Reshaping a nanobody against a Lacticaseibacillus sharpeae acyltransferase

A lysine stood on a surface loop of the target, its long, charged side chain close to an aspartate, an asparagine and a scattering of hydrophobic residues. That patch, on an acyltransferase from Lacticaseibacillus sharpeae, was the site for the nanobody we will follow. Every structure, and every gain, loss or tie, was a computational estimate rather than a measurement.

The target sequence: MSLYSRLIRLVMAPASMCPVPVRIWLLNKCPDIAIDSSALIREKVIISVSGVTIKKNAFINRNCFLYSTSPLSSIVIMENAYIGPNSSLICQSHKIGGSNLRAGEDMFGDIVIGEGSWLGANVTVLPNVKIAKGCVVGAGAVVTKSTEPNGLYVGVPARRIKDLVTM

The starting nanobody: QVKLEESGGGLVQAGGSLRLSCAASGRTLSLSNMGWFRQTPGKERELVAAIKVLTGRTHYADSVKGRFTISRDNAKSTVYLQMNSLKPEDTAVYYCAANENIDKWEYWGPGTQVTVSS

Numbering ran sequentially along each chain, without an antibody scheme. At the start, the binder's CDR1 loop used S32 to hydrogen-bond to that lysine, target K130. In CDR2, binder K52 and R57 formed salt bridges with target D110 and D32, respectively, while binder L54 rested on target V76. In CDR3, binder I102 lay against target L72, F108 and G109, and its neighbours N101 and D103 met target N128. Each mutant was made from the best design so far, the parent, and judged against it.

Under E100R, in CDR3, predicted affinity for the target held steady. The glutamate had only grazed target K130, and the arginine mutant could not be placed reliably, so the contacts did not explain why reversing the charge mattered so little. The starting design remained the parent.

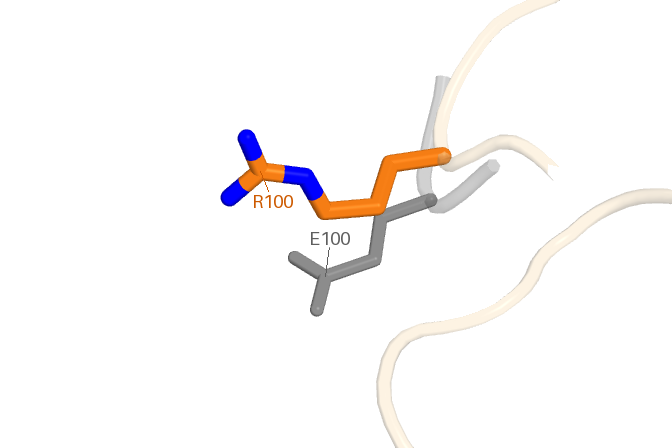
E100R, with the old side chain gray and the new one orange; target residues, blue in close-ups, were too distant to draw here. Throughout, dashed lines are the polar contacts of just the one model drawn; the description keeps to bonds found in a majority of the models.

D103N, also in CDR3, seemed to leave computed affinity intact. The aspartate had hydrogen-bonded to target N128. Asparagine can offer similar bonding without the charge, but the mutant's model was too uncertain to show whether it did. The swap was not kept.

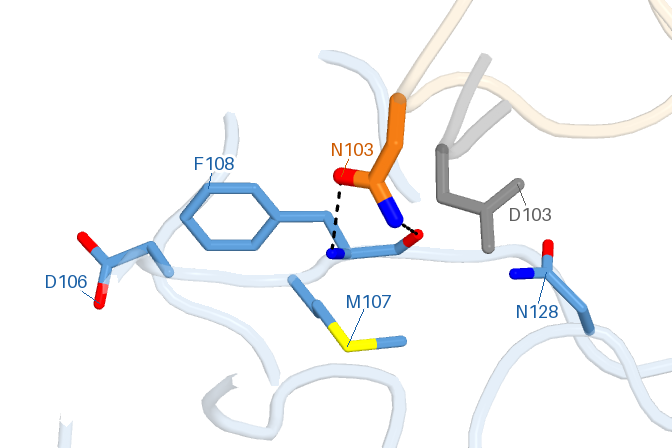
D103N, with target D106, M107, F108 and N128.

V53T+L54Y in CDR2 gave what was predicted to be a far better binder than the parent. Position 53 had no stable target contact before or after. At 54, leucine had rested on target V76, whereas tyrosine lay against V112 and K130. Elsewhere, binder R27 gained a salt bridge to target E148, and binder S32 gained packing and a hydrogen bond with target D110, while binder R57 let go of target S50 and P71. The larger ring may have settled the nanobody into a better position, though neither swap was tested alone. This mutant became the parent.

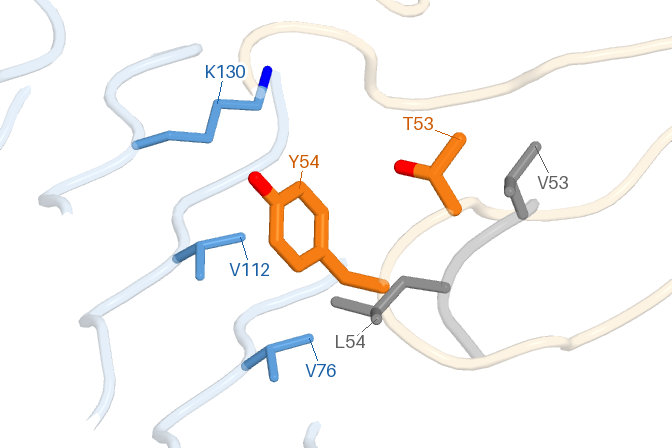
V53T+L54Y, with target V76, V112 and K130.

Under S30I, in CDR1, modelled affinity went up. Both residues hydrogen-bonded to target K130 through the binder's backbone, so the contacts did not account for the gain. Perhaps isoleucine, which branches close to the main chain, steadied the loop. The swap was carried forward.

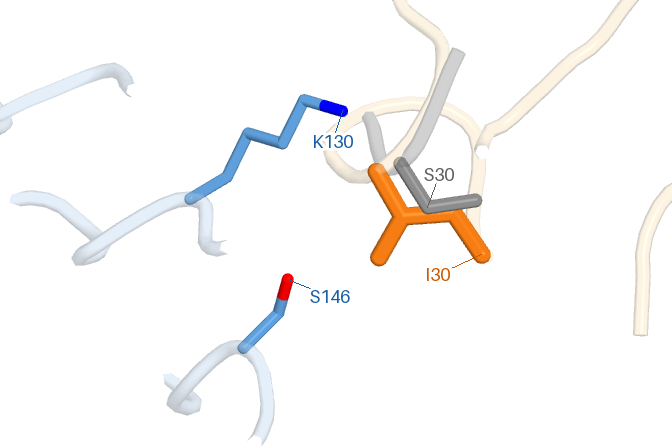
S30I, with target K130 and S146.

L31F, next along the loop, seemed to leave predicted affinity unchanged. Leucine and phenylalanine each merely brushed target K130, suggesting that the ring found no extra target surface to cover. The parent kept its leucine.

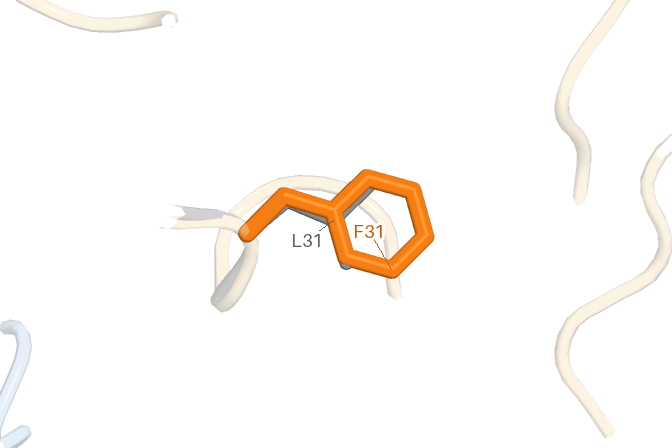
L31F, with no target residue near enough to draw.

With L29I+Y54F, the nanobody was predicted to be a poorer binder than the parent. Position 29 in CDR1 stayed on the fringe, skimming target K130 and now A132. At 54, the parent's tyrosine lay on target V76 and V112, while phenylalanine lay on V112 and K130, and binder K52 lost its packing against target S74. Removing the hydroxyl may have shifted the ring, but either swap could have caused the decline. Both were dropped.

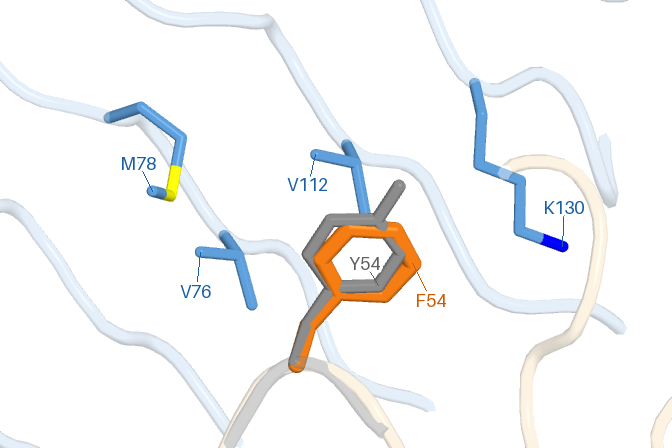
Y54F, with target V76, M78, V112 and K130.

Under I102G, in CDR3, computed affinity fell sharply. Isoleucine had nestled against target L72, F108, G109 and D110, and with glycine no dependable binding arrangement emerged. Deleting the side chain probably removed a hydrophobic anchor between these target loops. Isoleucine stayed.

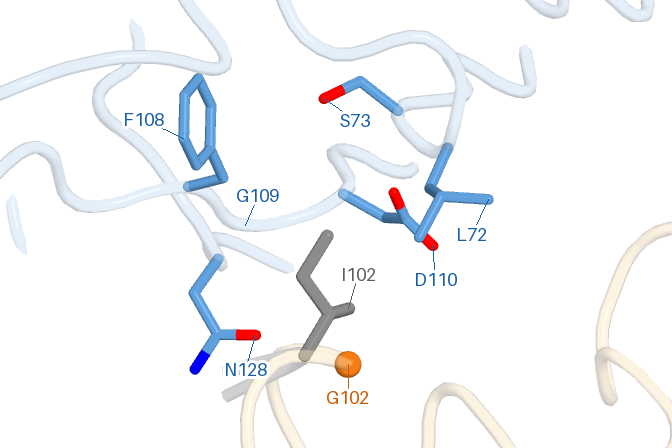
I102G, with target L72, S73, F108, G109, D110 and N128.

I30M seemed to diminish predicted affinity. Methionine preserved the backbone hydrogen bond to target K130 and even added packing against target S146. An added contact need not be a gain: like the original serine, methionine lacks isoleucine's branch, and it may have supported the loop less well. The parent was unchanged.

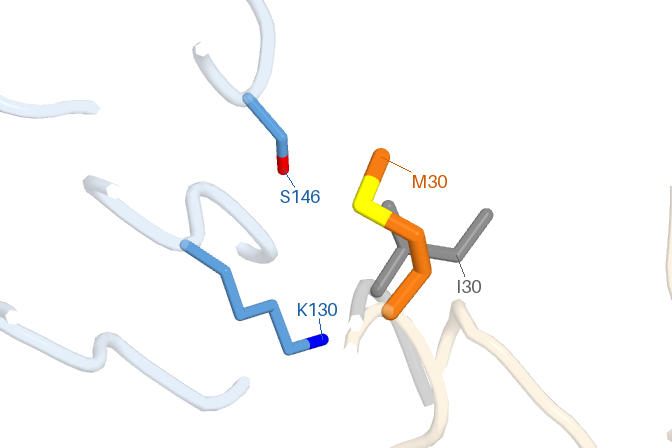
I30M, with target K130 and S146.

R57G+N101R, spanning CDR2 and CDR3, made for a far poorer predicted binder than the parent. Binder R57 had formed a salt bridge with target D32, and binder N101 had packed against target N128 and hydrogen-bonded to it. The mutant had no trustworthy placement. Glycine could not supply that bridge, and arginine may have been too long for position 101, but their effects could not be separated. Neither was kept.

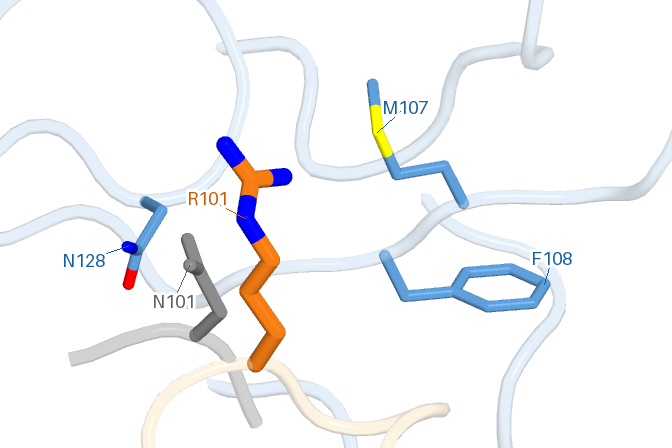
N101R, with target M107, F108 and N128.

Under L29Q, expected affinity for the target rose. Where leucine had hardly reached target K130, glutamine hydrogen-bonded to target E148. A polar side chain plausibly suited this charged edge of the site better than a greasy one. This mutant became the parent.

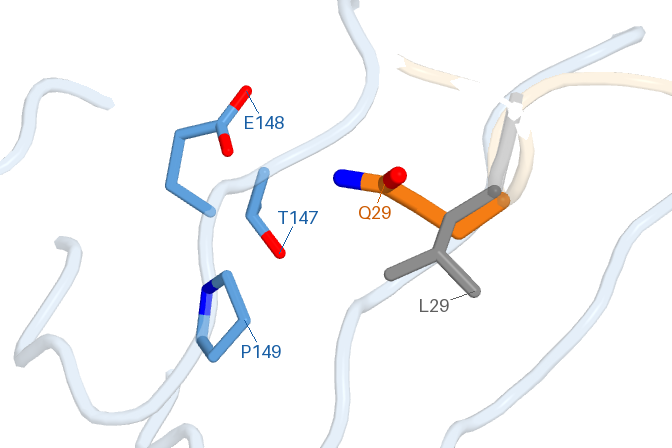
L29Q, with target T147, E148 and P149.

I102V seemed to diminish modelled affinity greatly. Valine still touched target G109 and D110 but no longer reached L72 or F108, and binder D103 lost its hydrogen bond to the backbone of target F108. Valine is only a carbon smaller, so this result, together with the glycine mutant, suggested that the position needed isoleucine's full reach. The swap was discarded.

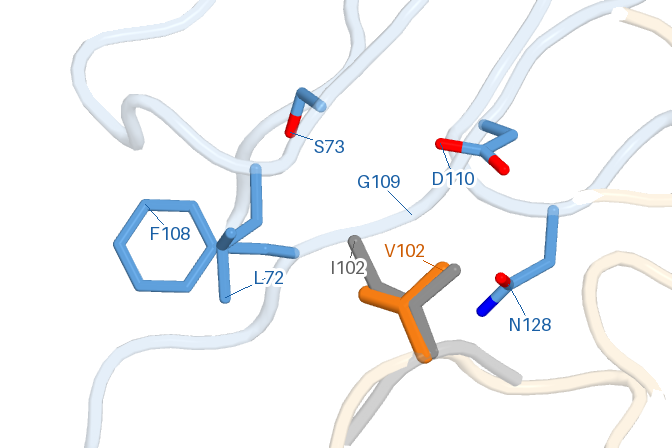
I102V, with target L72, S73, F108, G109, D110 and N128.

Q29S in the binder was, by prediction, likely on par with the parent. Serine gave up the hydrogen bond to target E148 and made only glancing contact with target K130. That bond was therefore a doubtful explanation for glutamine's earlier gain, and replacing leucine with something polar fitted both results better. Glutamine stayed.

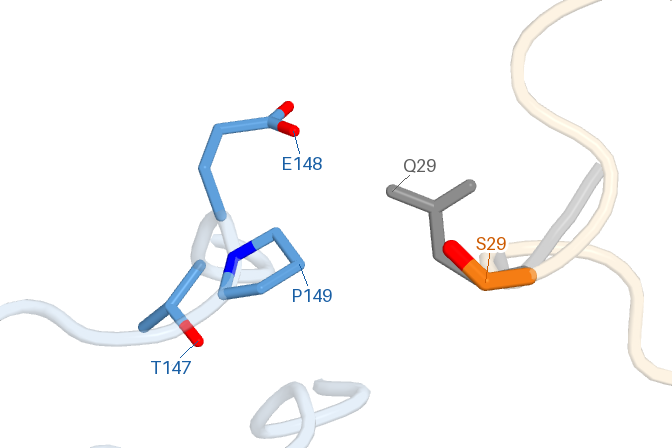
Q29S, with target T147, E148 and P149.

Under S32T, in CDR1, predicted affinity dropped steeply. Threonine still packed against target D110 and hydrogen-bonded to target K130, but lost serine's hydrogen bond to D110. Binder Y54 also came away from target V76, and binder I102 from target L72 and D110. The added methyl group may have wedged into a tight space and disturbed the other loops. Serine was retained.

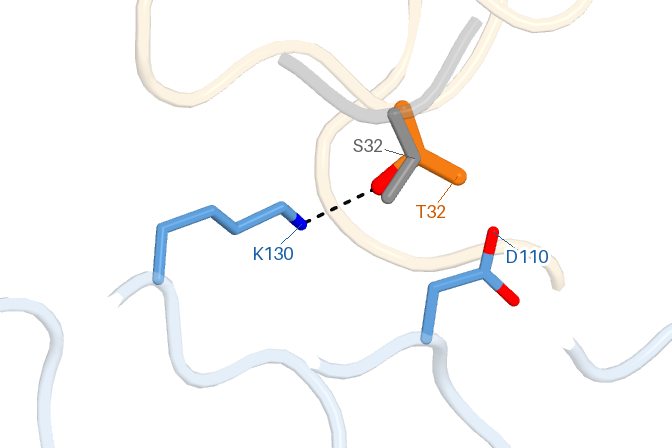
S32T, with target D110 and K130.

L31R+N101S seemed to weaken computed affinity severely. Binder L31 had only skirted target K130, whereas binder N101 had both packed and hydrogen-bonded with target N128. The mutant complex was too uncertain to read. Arginine might have been repelled by the lysine, or serine might have fallen short of N128, but neither could be singled out. The parent stood.

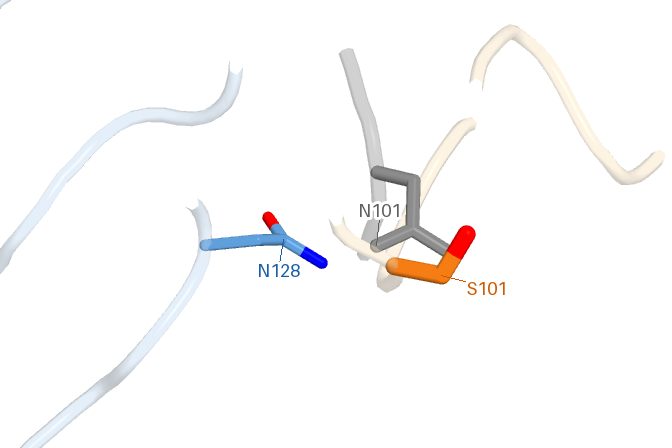
N101S, with target N128.

N101T in the binder yielded a poorer predicted partner for the target than the parent. Threonine stayed against target N128 but did not hydrogen-bond to it, and binder D103 lost its bond to the backbone of target F108. Asparagine's amide apparently offered a reach and geometry that the shorter hydroxyl could not match. Asparagine was kept.

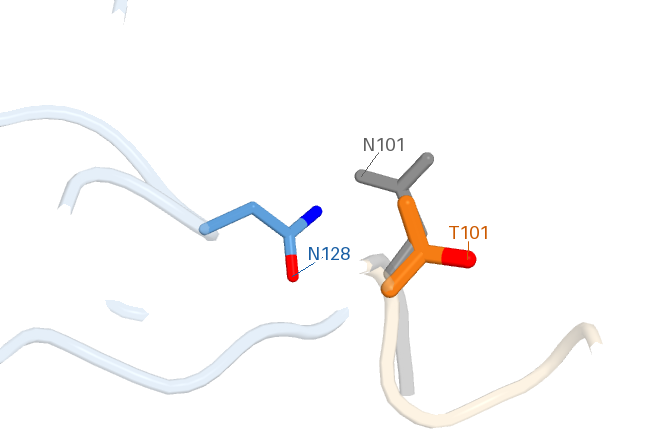
N101T, with target N128.

Under K52Y, in CDR2, modelled affinity went far down. Lysine had formed a salt bridge with target D110, hydrogen-bonded to the backbone of target L72 and lain along target S74. The tyrosine mutant could not be positioned with confidence. A rigid, neutral ring presumably could not stand in for a slender chain with a charged tip, and the swap was dropped.

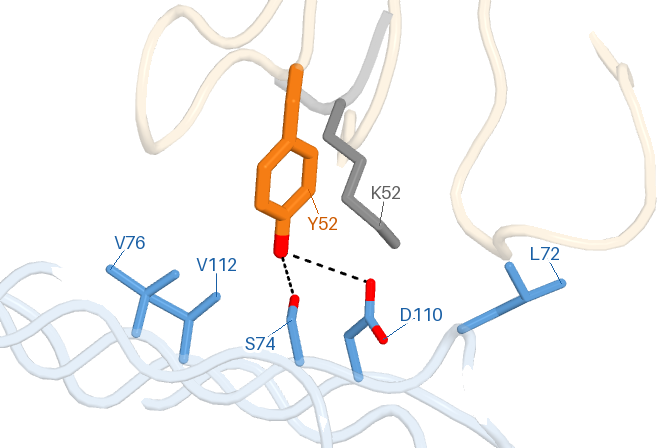
K52Y, with target L72, S74, V76, D110 and V112.

S32N seemed to cut predicted affinity heavily. Serine had hydrogen-bonded to target D110 and K130, and asparagine gave no reliable complex to compare. Both asparagine and threonine are polar but larger than serine, which pointed to a shortage of room. The parent kept serine.

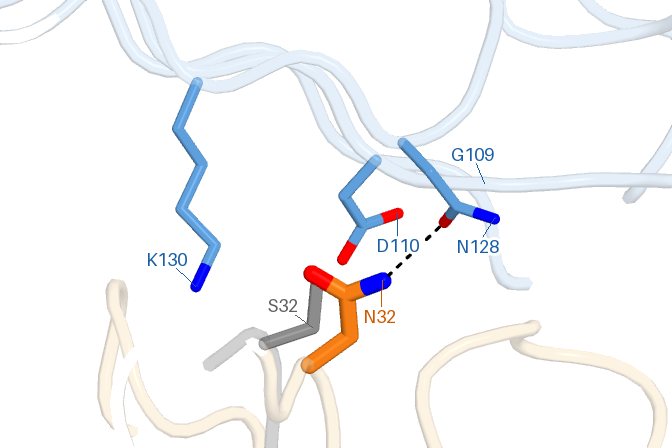
S32N, with target G109, D110, N128 and K130.

With L31D, the nanobody was expected to be a far poorer binder than the parent. Leucine's faint contact with target K130 did not explain this, and the mutant's placement was unresolved. Since phenylalanine had been tolerated and the pair containing arginine had not, CDR1 may have needed a hydrophobic residue here to hold its own shape. Leucine stayed.

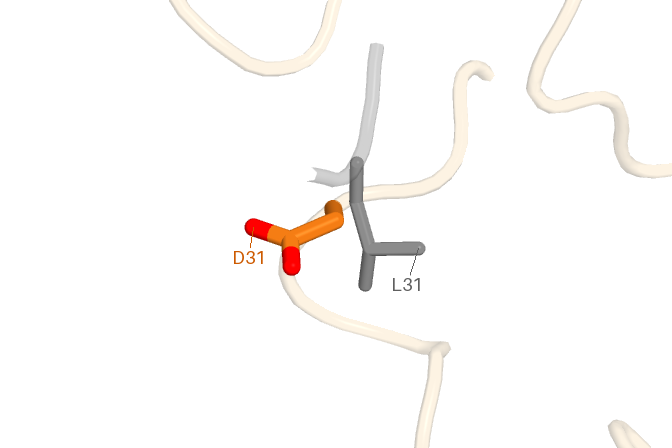
L31D, with no target residue close enough to show.

The best design overall carried L29Q+S30I+V53T+L54Y. It was predicted to bind far better than the starting nanobody, and its interface was modelled with confidence.

Its sequence: QVKLEESGGGLVQAGGSLRLSCAASGRTQILSNMGWFRQTPGKERELVAAIKTYTGRTHYADSVKGRFTISRDNAKSTVYLQMNSLKPEDTAVYYCAANENIDKWEYWGPGTQVTVSS

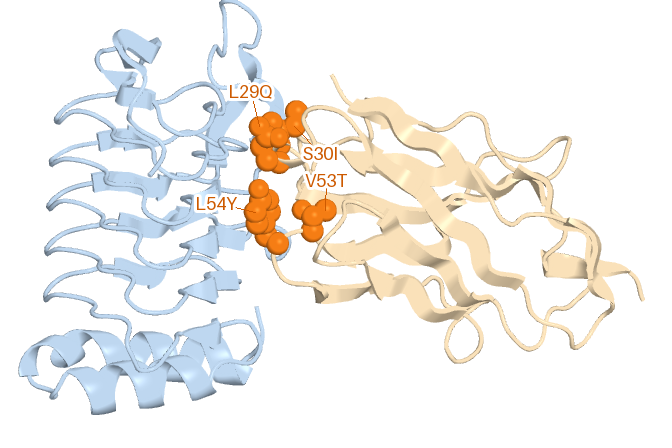
The whole final complex, with the target pale blue, the binder pale orange and the side chains that differ from the start as orange spheres.

So what did this target want from a binder? At the centre, the predictions favored a close fit around target D110: a small serine at binder position 32, bonding to both D110 and K130, a lysine at 52 to pair with the aspartate's charge, and an isoleucine at 102, long enough to reach target L72 and F108. Beside these, they favored asparagine at binder 101, facing target N128, and tyrosine at binder 54, covering target V76 and V112, although that tyrosine arrived together with threonine at 53. Binder R27 and R57 supplied salt bridges to target E148 and D32, but their individual worth was not established.

Along CDR1, the predictions favored a polar residue at 29, the branched isoleucine at 30 and a hydrophobic residue at 31, even though direct contacts explained little of this. The changes to avoid in the binder were enlarging 32, shortening 102, trading the lysine at 52 for a ring, giving up the amide at 101 and putting a negative charge at 31. Near target D110, even one carbon added or removed brought a large predicted loss.